# A nanobody against a DUF3572 domain-containing protein

The starting design is a nanobody that sits against a largely helical face of its target, a DUF3572 domain-containing protein from Hyphomicrobiales.

Target sequence: MTPEAAETLALEAISFIAGDEDLVAGLFDQTGMGVDELRDALGNADTVGQTLAGVLDYLLMNDEWVLNFAEQVNIAPEKVLSARVALPGGQHWGSI

Starting nanobody, numbered sequentially along the chain: EVQLVESGGGLVQAGGSLRLSCVASGIGANTNFMAWYRQPPGNERDWVATILKNLKLYADSVKGRFTVSRDNAKNTLYLQMNSLEPEDTATYYCWDIIRKIWGQGTLVTVSS

The binder's three variable loops, the CDRs, meet the target helix running through Glu4 to Ala18. Phe33 of CDR1 covers its middle, CDR2 lies toward target Ala18, and CDR3 lies toward target Glu4. The binder's Tyr37, Trp47 and Trp95 reach a second target stretch, from Arg39 to Ala45.

Every structure and every change in binding described here is computed by a model, and none is measured. Each candidate is made from and compared with the template, the best design so far.

## The CDR2 and CDR3 contacts

The first candidate changes leucine 55 to threonine and isoleucine 97 to tryptophan, and the modelled interaction gets much weaker. In the template, binder Leu55 rests against target Ala18 and binder Ile97 against target Leu11. The candidate cannot be placed reliably. Threonine offers less nonpolar surface and tryptophan needs far more room, so either could be responsible.

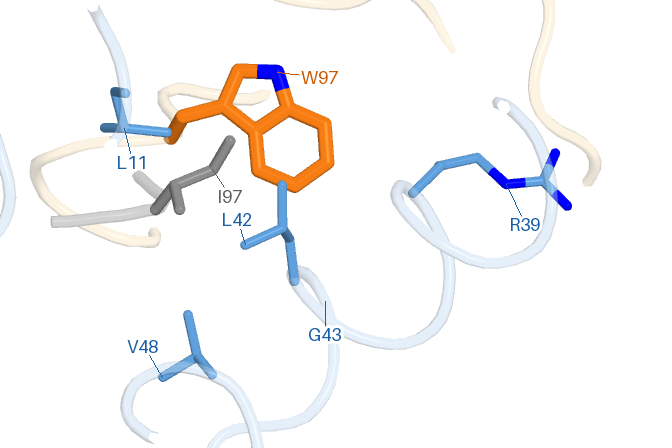
Isoleucine 97 to tryptophan near target Leu11, Leu42 and Val48, with the old side chain gray, the new one orange and target residues blue. Dashes in these pictures mark polar contacts in a single prediction; the text follows the consensus of the predictions, so the two can differ.

Changing leucine 55 to isoleucine weakens the modelled interaction. The side chain leaves target Ala18 for target Ser15, and a new salt bridge from binder Arg99 to target Glu4 does not make up the loss. Isoleucine is the same size as leucine but branches closer to the backbone, which suggests that shape matters here.

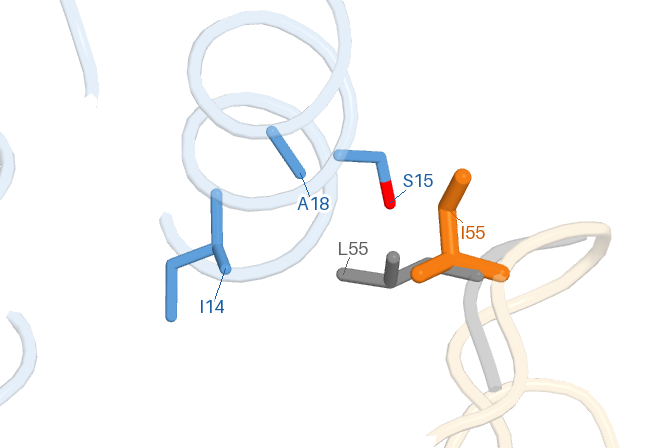
Leucine 55 to isoleucine, beside target Ile14, Ser15 and Ala18.

With lysine 53 to tyrosine and arginine 99 to alanine, the modelled interaction is weaker. Binder Lys53 lies against target Glu12 and pairs with its charge, while Arg99 only grazes target Glu4. Neither replacement keeps a lasting contact. Losing hold of Glu12 is a plausible cause, though the mutations are not separated.

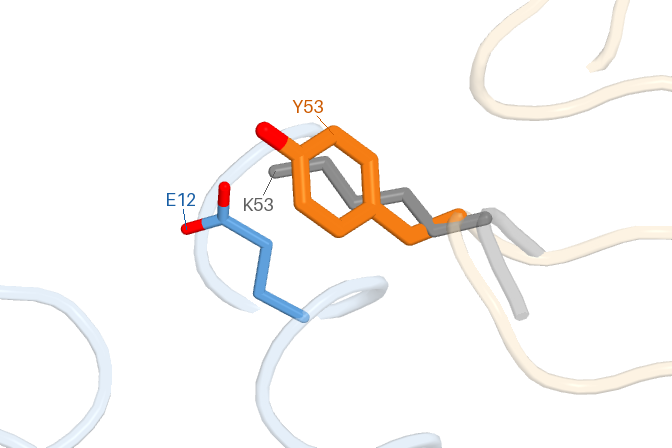
Lysine 53 to tyrosine, with target Glu12.

Lysine 100 to tyrosine makes the modelled interaction much weaker, and no dependable binding arrangement emerges. Binder Lys100 does two jobs: its charged tip forms a salt bridge with target Glu7, and its carbon chain lies against target Ala45 and Val48. A broad, neutral ring probably cannot reproduce that combination.

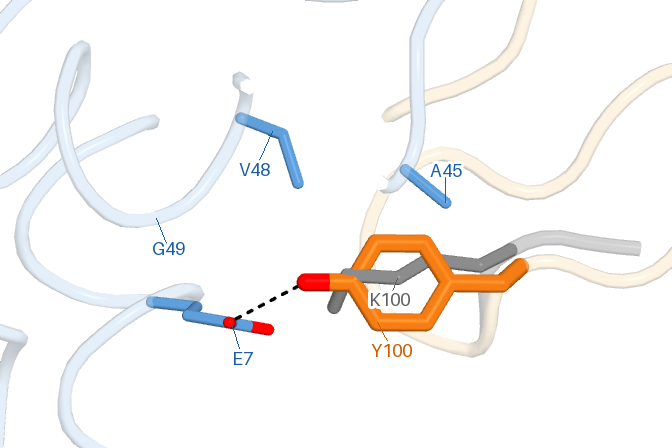
Lysine 100 to tyrosine, among target Glu7, Ala45, Val48 and Gly49.

Leucine 52 to isoleucine strengthens the modelled interaction, and this candidate becomes the template. Binder Leu52 touches target Ile14 and makes a backbone hydrogen bond to target Ser15. Ile52 gives up that bond but touches both Leu11 and Ile14 of the target. Fuller coverage of this hydrophobic patch seems to be worth the trade.

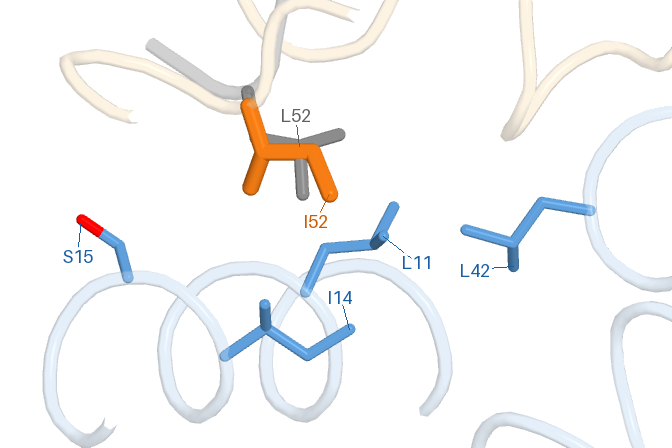
Leucine 52 to isoleucine, near target Leu11, Ile14, Ser15 and Leu42.

Next come isoleucine 52 to methionine and leucine 55 to lysine, which leave the modelled interaction much weaker. The template's contacts with target Leu11, Ile14 and Ala18 give way to an uncertain placement. Methionine is more flexible than isoleucine, and lysine brings charge to a nonpolar contact, so both are suspects.

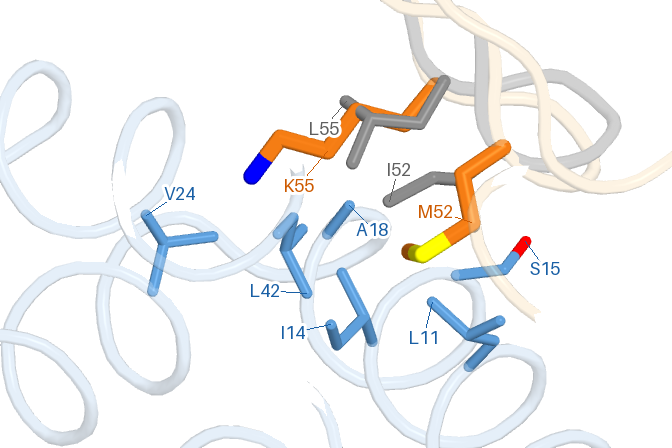
Isoleucine 52 to methionine and leucine 55 to lysine, overlaid on the template's pose near target Leu11, Ile14, Ser15 and Ala18.

## Along the target helix from Glu4 to Glu12

When phenylalanine 33 goes to glutamate, the modelled interaction weakens sharply. The binder's ring spans target Thr8 and Leu11, whereas Glu33 keeps only Leu11 and puts a negative charge close to target Glu12. Lost surface and repulsion between like charges probably both contribute.

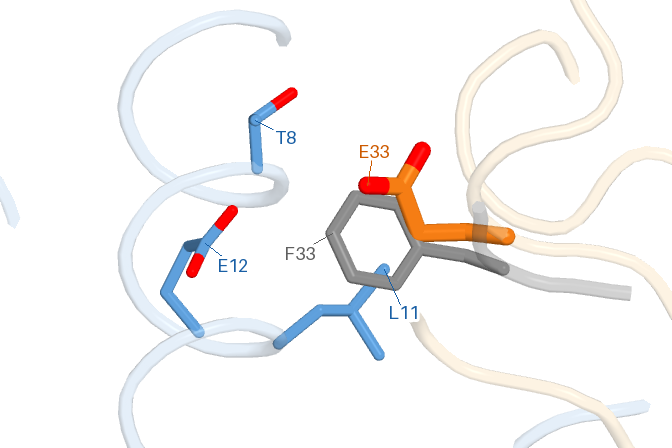
Phenylalanine 33 to glutamate, facing target Thr8, Leu11 and Glu12.

Lysine 53 to arginine, together with isoleucine 98 to valine, gives a stronger modelled interaction, and both mutations enter the template. Binder Arg53 keeps the salt bridge to target Glu12 and also leans against that residue. Binder Val98 retains only Glu4 from a spread of target contacts that included Glu7, Thr8 and Leu11, while binder Ile97 gains target Leu42. The smaller valine may let CDR3 settle differently, but neither mutation can be credited alone.

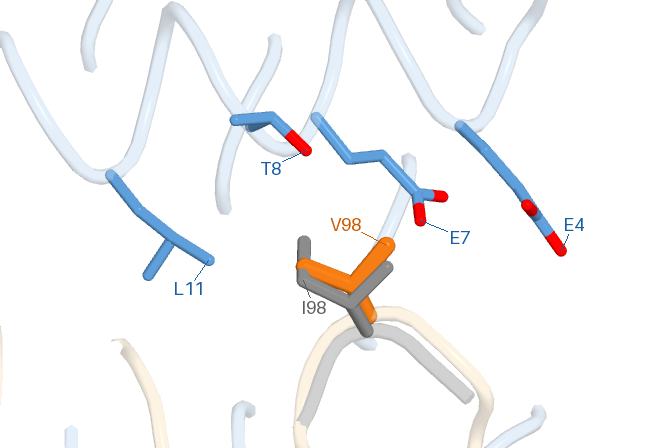
Isoleucine 98 to valine, beside target Glu4, Glu7, Thr8 and Leu11.

For arginine 53 to asparagine with lysine 100 to isoleucine, the modelled interaction is much weaker and the binder's position is unresolved. The pair removes the charges that meet target Glu12 and Glu7. The result agrees with the earlier sensitivity of binder Lys100, without isolating it.

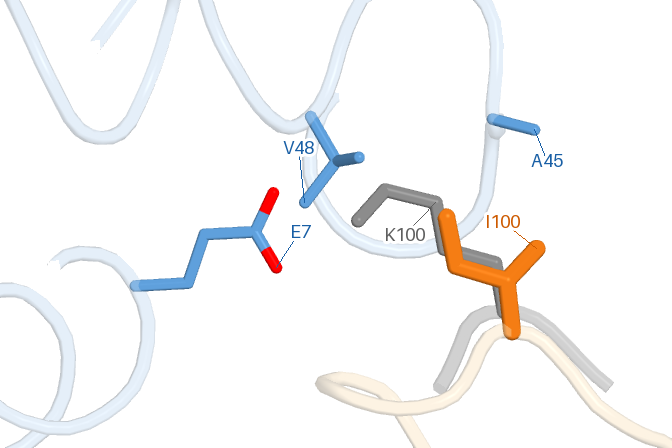
Lysine 100 to isoleucine, near target Glu7, Ala45 and Val48.

Threonine 31 to valine makes the modelled interaction stronger and is carried forward. Neither side chain at this CDR1 position holds a contact with the target. Elsewhere, binder Tyr37 loses its hydrogen bond to the backbone of target Arg39 and its contact with target Gly43, and binder Arg53 stops leaning against target Glu12, keeping only the salt bridge. The contacts do not explain the gain.

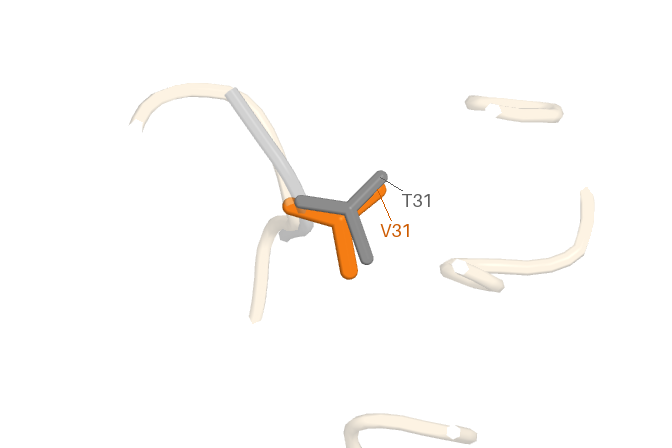
Threonine 31 to valine, with no target residue close enough to be drawn.

Combining phenylalanine 33 to tyrosine with isoleucine 52 to leucine greatly weakens the modelled interaction. Binder Tyr33 keeps the ring's contacts with target Thr8, Leu11 and Glu12 and adds a hydrogen bond to Glu12, and binder Tyr37 recovers its contacts. Binder Leu52, however, touches target Ile14 without reaching Leu11. Given the earlier comparison at position 52, this reversal is the likelier cause.

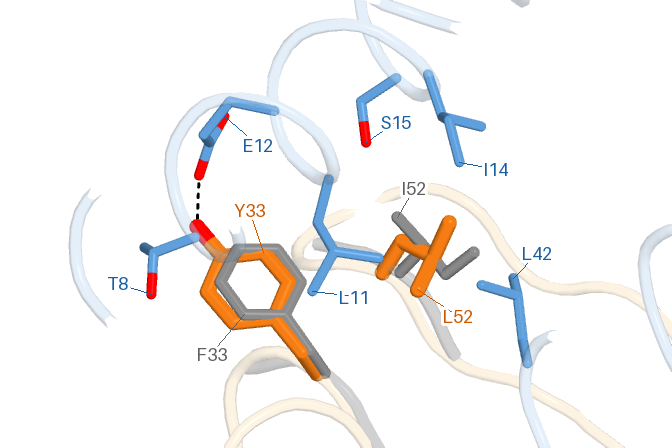
Phenylalanine 33 to tyrosine and isoleucine 52 to leucine, near target Thr8, Leu11, Glu12 and Ile14.

Valine 98 to proline yields a weaker modelled interaction. The binder's contact at this position shifts from target Glu4 to target Thr8 and Leu11, and binder Arg99 forms a salt bridge with Glu4. These contacts do not obviously account for the loss; proline may restrict the CDR3 backbone unfavorably.

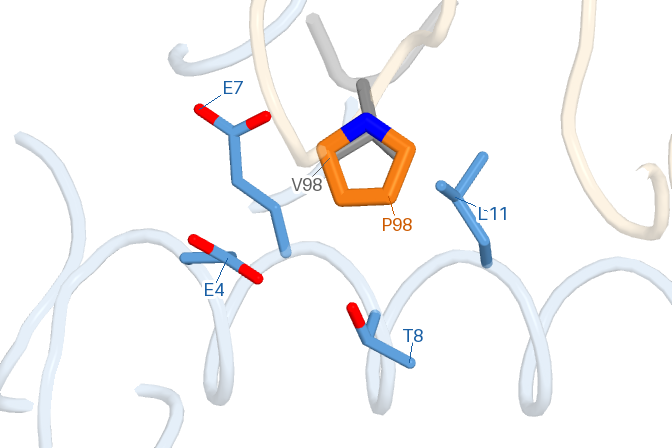
Valine 98 to proline, alongside target Glu4, Glu7, Thr8 and Leu11.

## The CDR2 edge

After leucine 57 is changed to arginine, the modelled interaction is far weaker, with no trustworthy placement. Binder Leu57 only brushes target Val35, so its contacts say little about why. A long, charged side chain may be hard to accommodate beside this nonpolar residue.

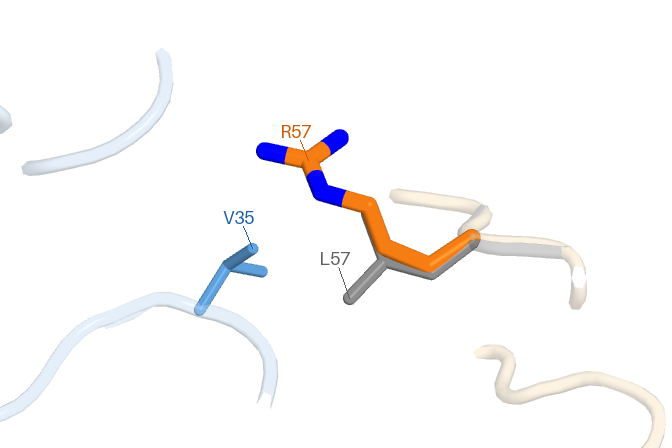
Leucine 57 to arginine, overlaid on the template's pose beside target Val35.

Arginine 53 to leucine leaves the modelled interaction about the same, and the template keeps arginine. Binder Leu53 replaces the salt bridge with simple contact against target Glu12, while binder Ile52 loses target Ile14. The charge therefore appears dispensable. Staying in touch with Glu12, which Tyr53 fails to do, may matter more.

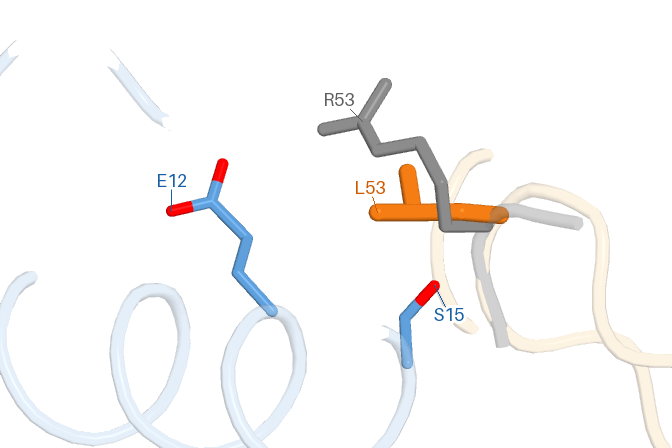
Arginine 53 to leucine, near target Glu12 and Ser15.

Leucine 55 to tyrosine produces a much weaker modelled interaction. Yet binder Tyr55 keeps target Ala18 and adds target Ile14, binder Arg53 gains target Ser15, and binder Leu57 gains target Val35. More contact need not mean a better fit. The ring may be too bulky here, though the contacts themselves do not show it.

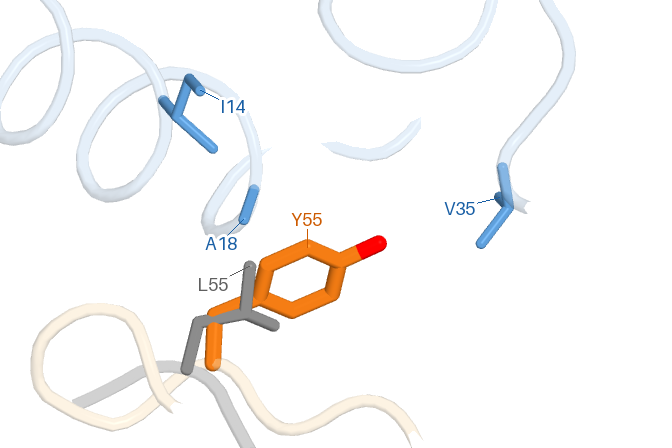
Leucine 55 to tyrosine, with target Ile14, Ala18 and Val35.

## Around target Leu11 and its neighbors

With isoleucine 97 to leucine and arginine 99 to asparagine, the modelled interaction weakens greatly. Binder Leu97 keeps target Leu11 but loses Leu42, and Asn99 drops the faint contact with target Glu4. Binder Trp95 loses both its hydrogen bond to the backbone of target Leu42 and its contact with target Gly43, and binder Val98 leaves target Glu4. New links form, a hydrogen bond from binder Tyr37 to the target Gly43 backbone and a salt bridge from binder Asp60 to target Arg39. CDR3 seems to shift out of place, though either mutation could cause that.

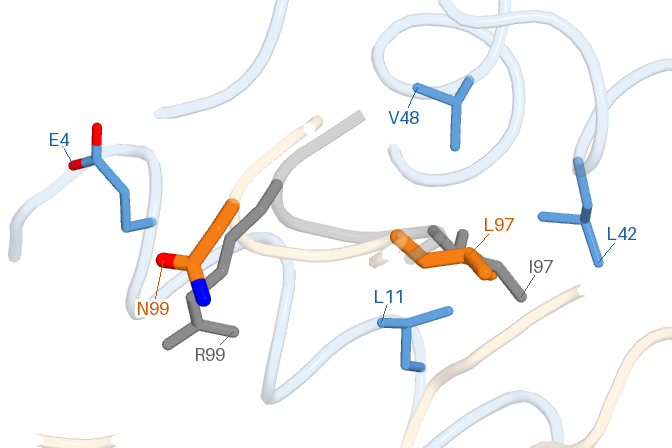
Isoleucine 97 to leucine and arginine 99 to asparagine, near target Glu4, Leu11, Leu42 and Val48.

Isoleucine 97 to alanine makes the modelled interaction much weaker, and the model cannot settle on a bound position. Binder Ile97 bridges target Leu11 and Leu42, a gap that a methyl group is probably too small to fill. This single mutation shows that position 97 matters in its own right.

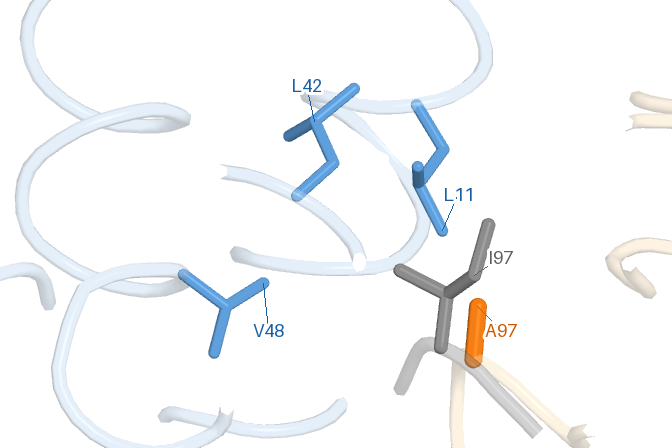
Isoleucine 97 to alanine, facing target Leu11, Leu42 and Val48.

Asparagine 54 to tyrosine plus arginine 99 to leucine weakens the modelled interaction by a wide margin. Binder Asn54 grazes target Ser15, and Tyr54 holds no contact. Binder Leu99 skims target Glu4 much as arginine does, and binder Arg53 again leans against target Glu12. Such small contact changes leave the loss unexplained.

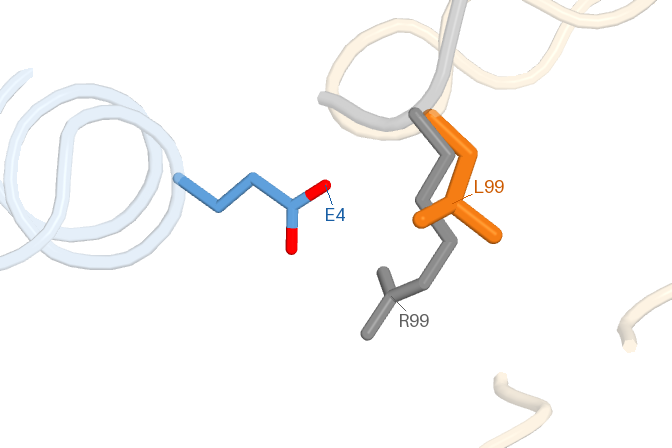
Arginine 99 to leucine, beside target Glu4.

Phenylalanine 33 to tyrosine, now alone, leaves the modelled interaction essentially unchanged, so phenylalanine stays. The binder's ring still covers target Thr8, Leu11 and Glu12 and gains a hydrogen bond to Glu12, while binder Ile52 loses target Ile14. Since tyrosine is tolerated, the large loss in the earlier pair points to Leu52, alone or in combination with it.

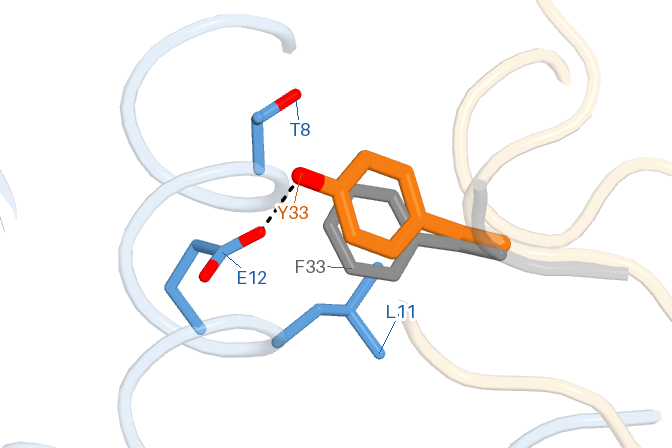
Phenylalanine 33 to tyrosine, against target Thr8, Leu11 and Glu12.

## The resulting interface

The best design carries threonine 31 to valine, leucine 52 to isoleucine, lysine 53 to arginine and isoleucine 98 to valine. Its modelled interaction is much stronger than the starting design's, and its interface is predicted with confidence.

Final sequence: EVQLVESGGGLVQAGGSLRLSCVASGIGANVNFMAWYRQPPGNERDWVATIIRNLKLYADSVKGRFTVSRDNAKNTLYLQMNSLEPEDTATYYCWDIVRKIWGQGTLVTVSS

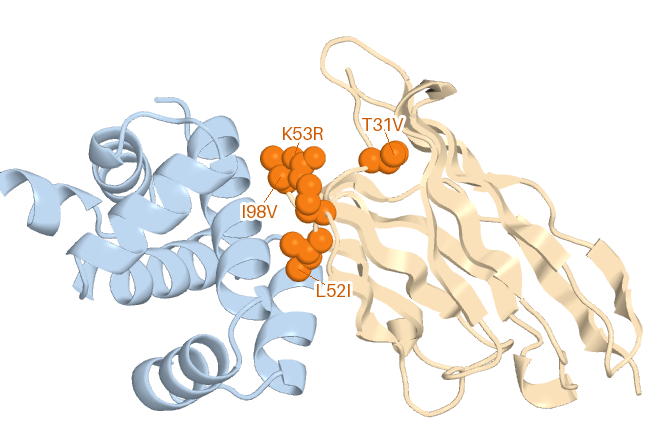
The whole final complex, with the target pale blue, the binder pale orange and the side chains that differ from the start as orange spheres.

The predictions favor a close hydrophobic fit around target Leu11, supplied by an aromatic ring at binder position 33 and isoleucines at 52 and 97, which also reach target Ile14 and Leu42 respectively. They favor leucine at binder position 55 against target Ala18, and lysine at 100, pairing with target Glu7 while lying along Ala45 and Val48. Binder Trp47 and Trp95 hold the target stretch from Arg39 to Ala45, although neither is varied.

Binder position 53 accepts arginine or leucine against target Glu12. Valine is preferred to proline at 98, and to threonine at 31 for reasons the contacts do not reveal.

The predictions disfavor a negative charge at binder position 33, alanine at 97, tyrosine at 55 or 100, and arginine at 57. Even swaps between leucine and isoleucine need care, and an extra salt bridge or hydrogen bond does not by itself bring stronger predicted binding.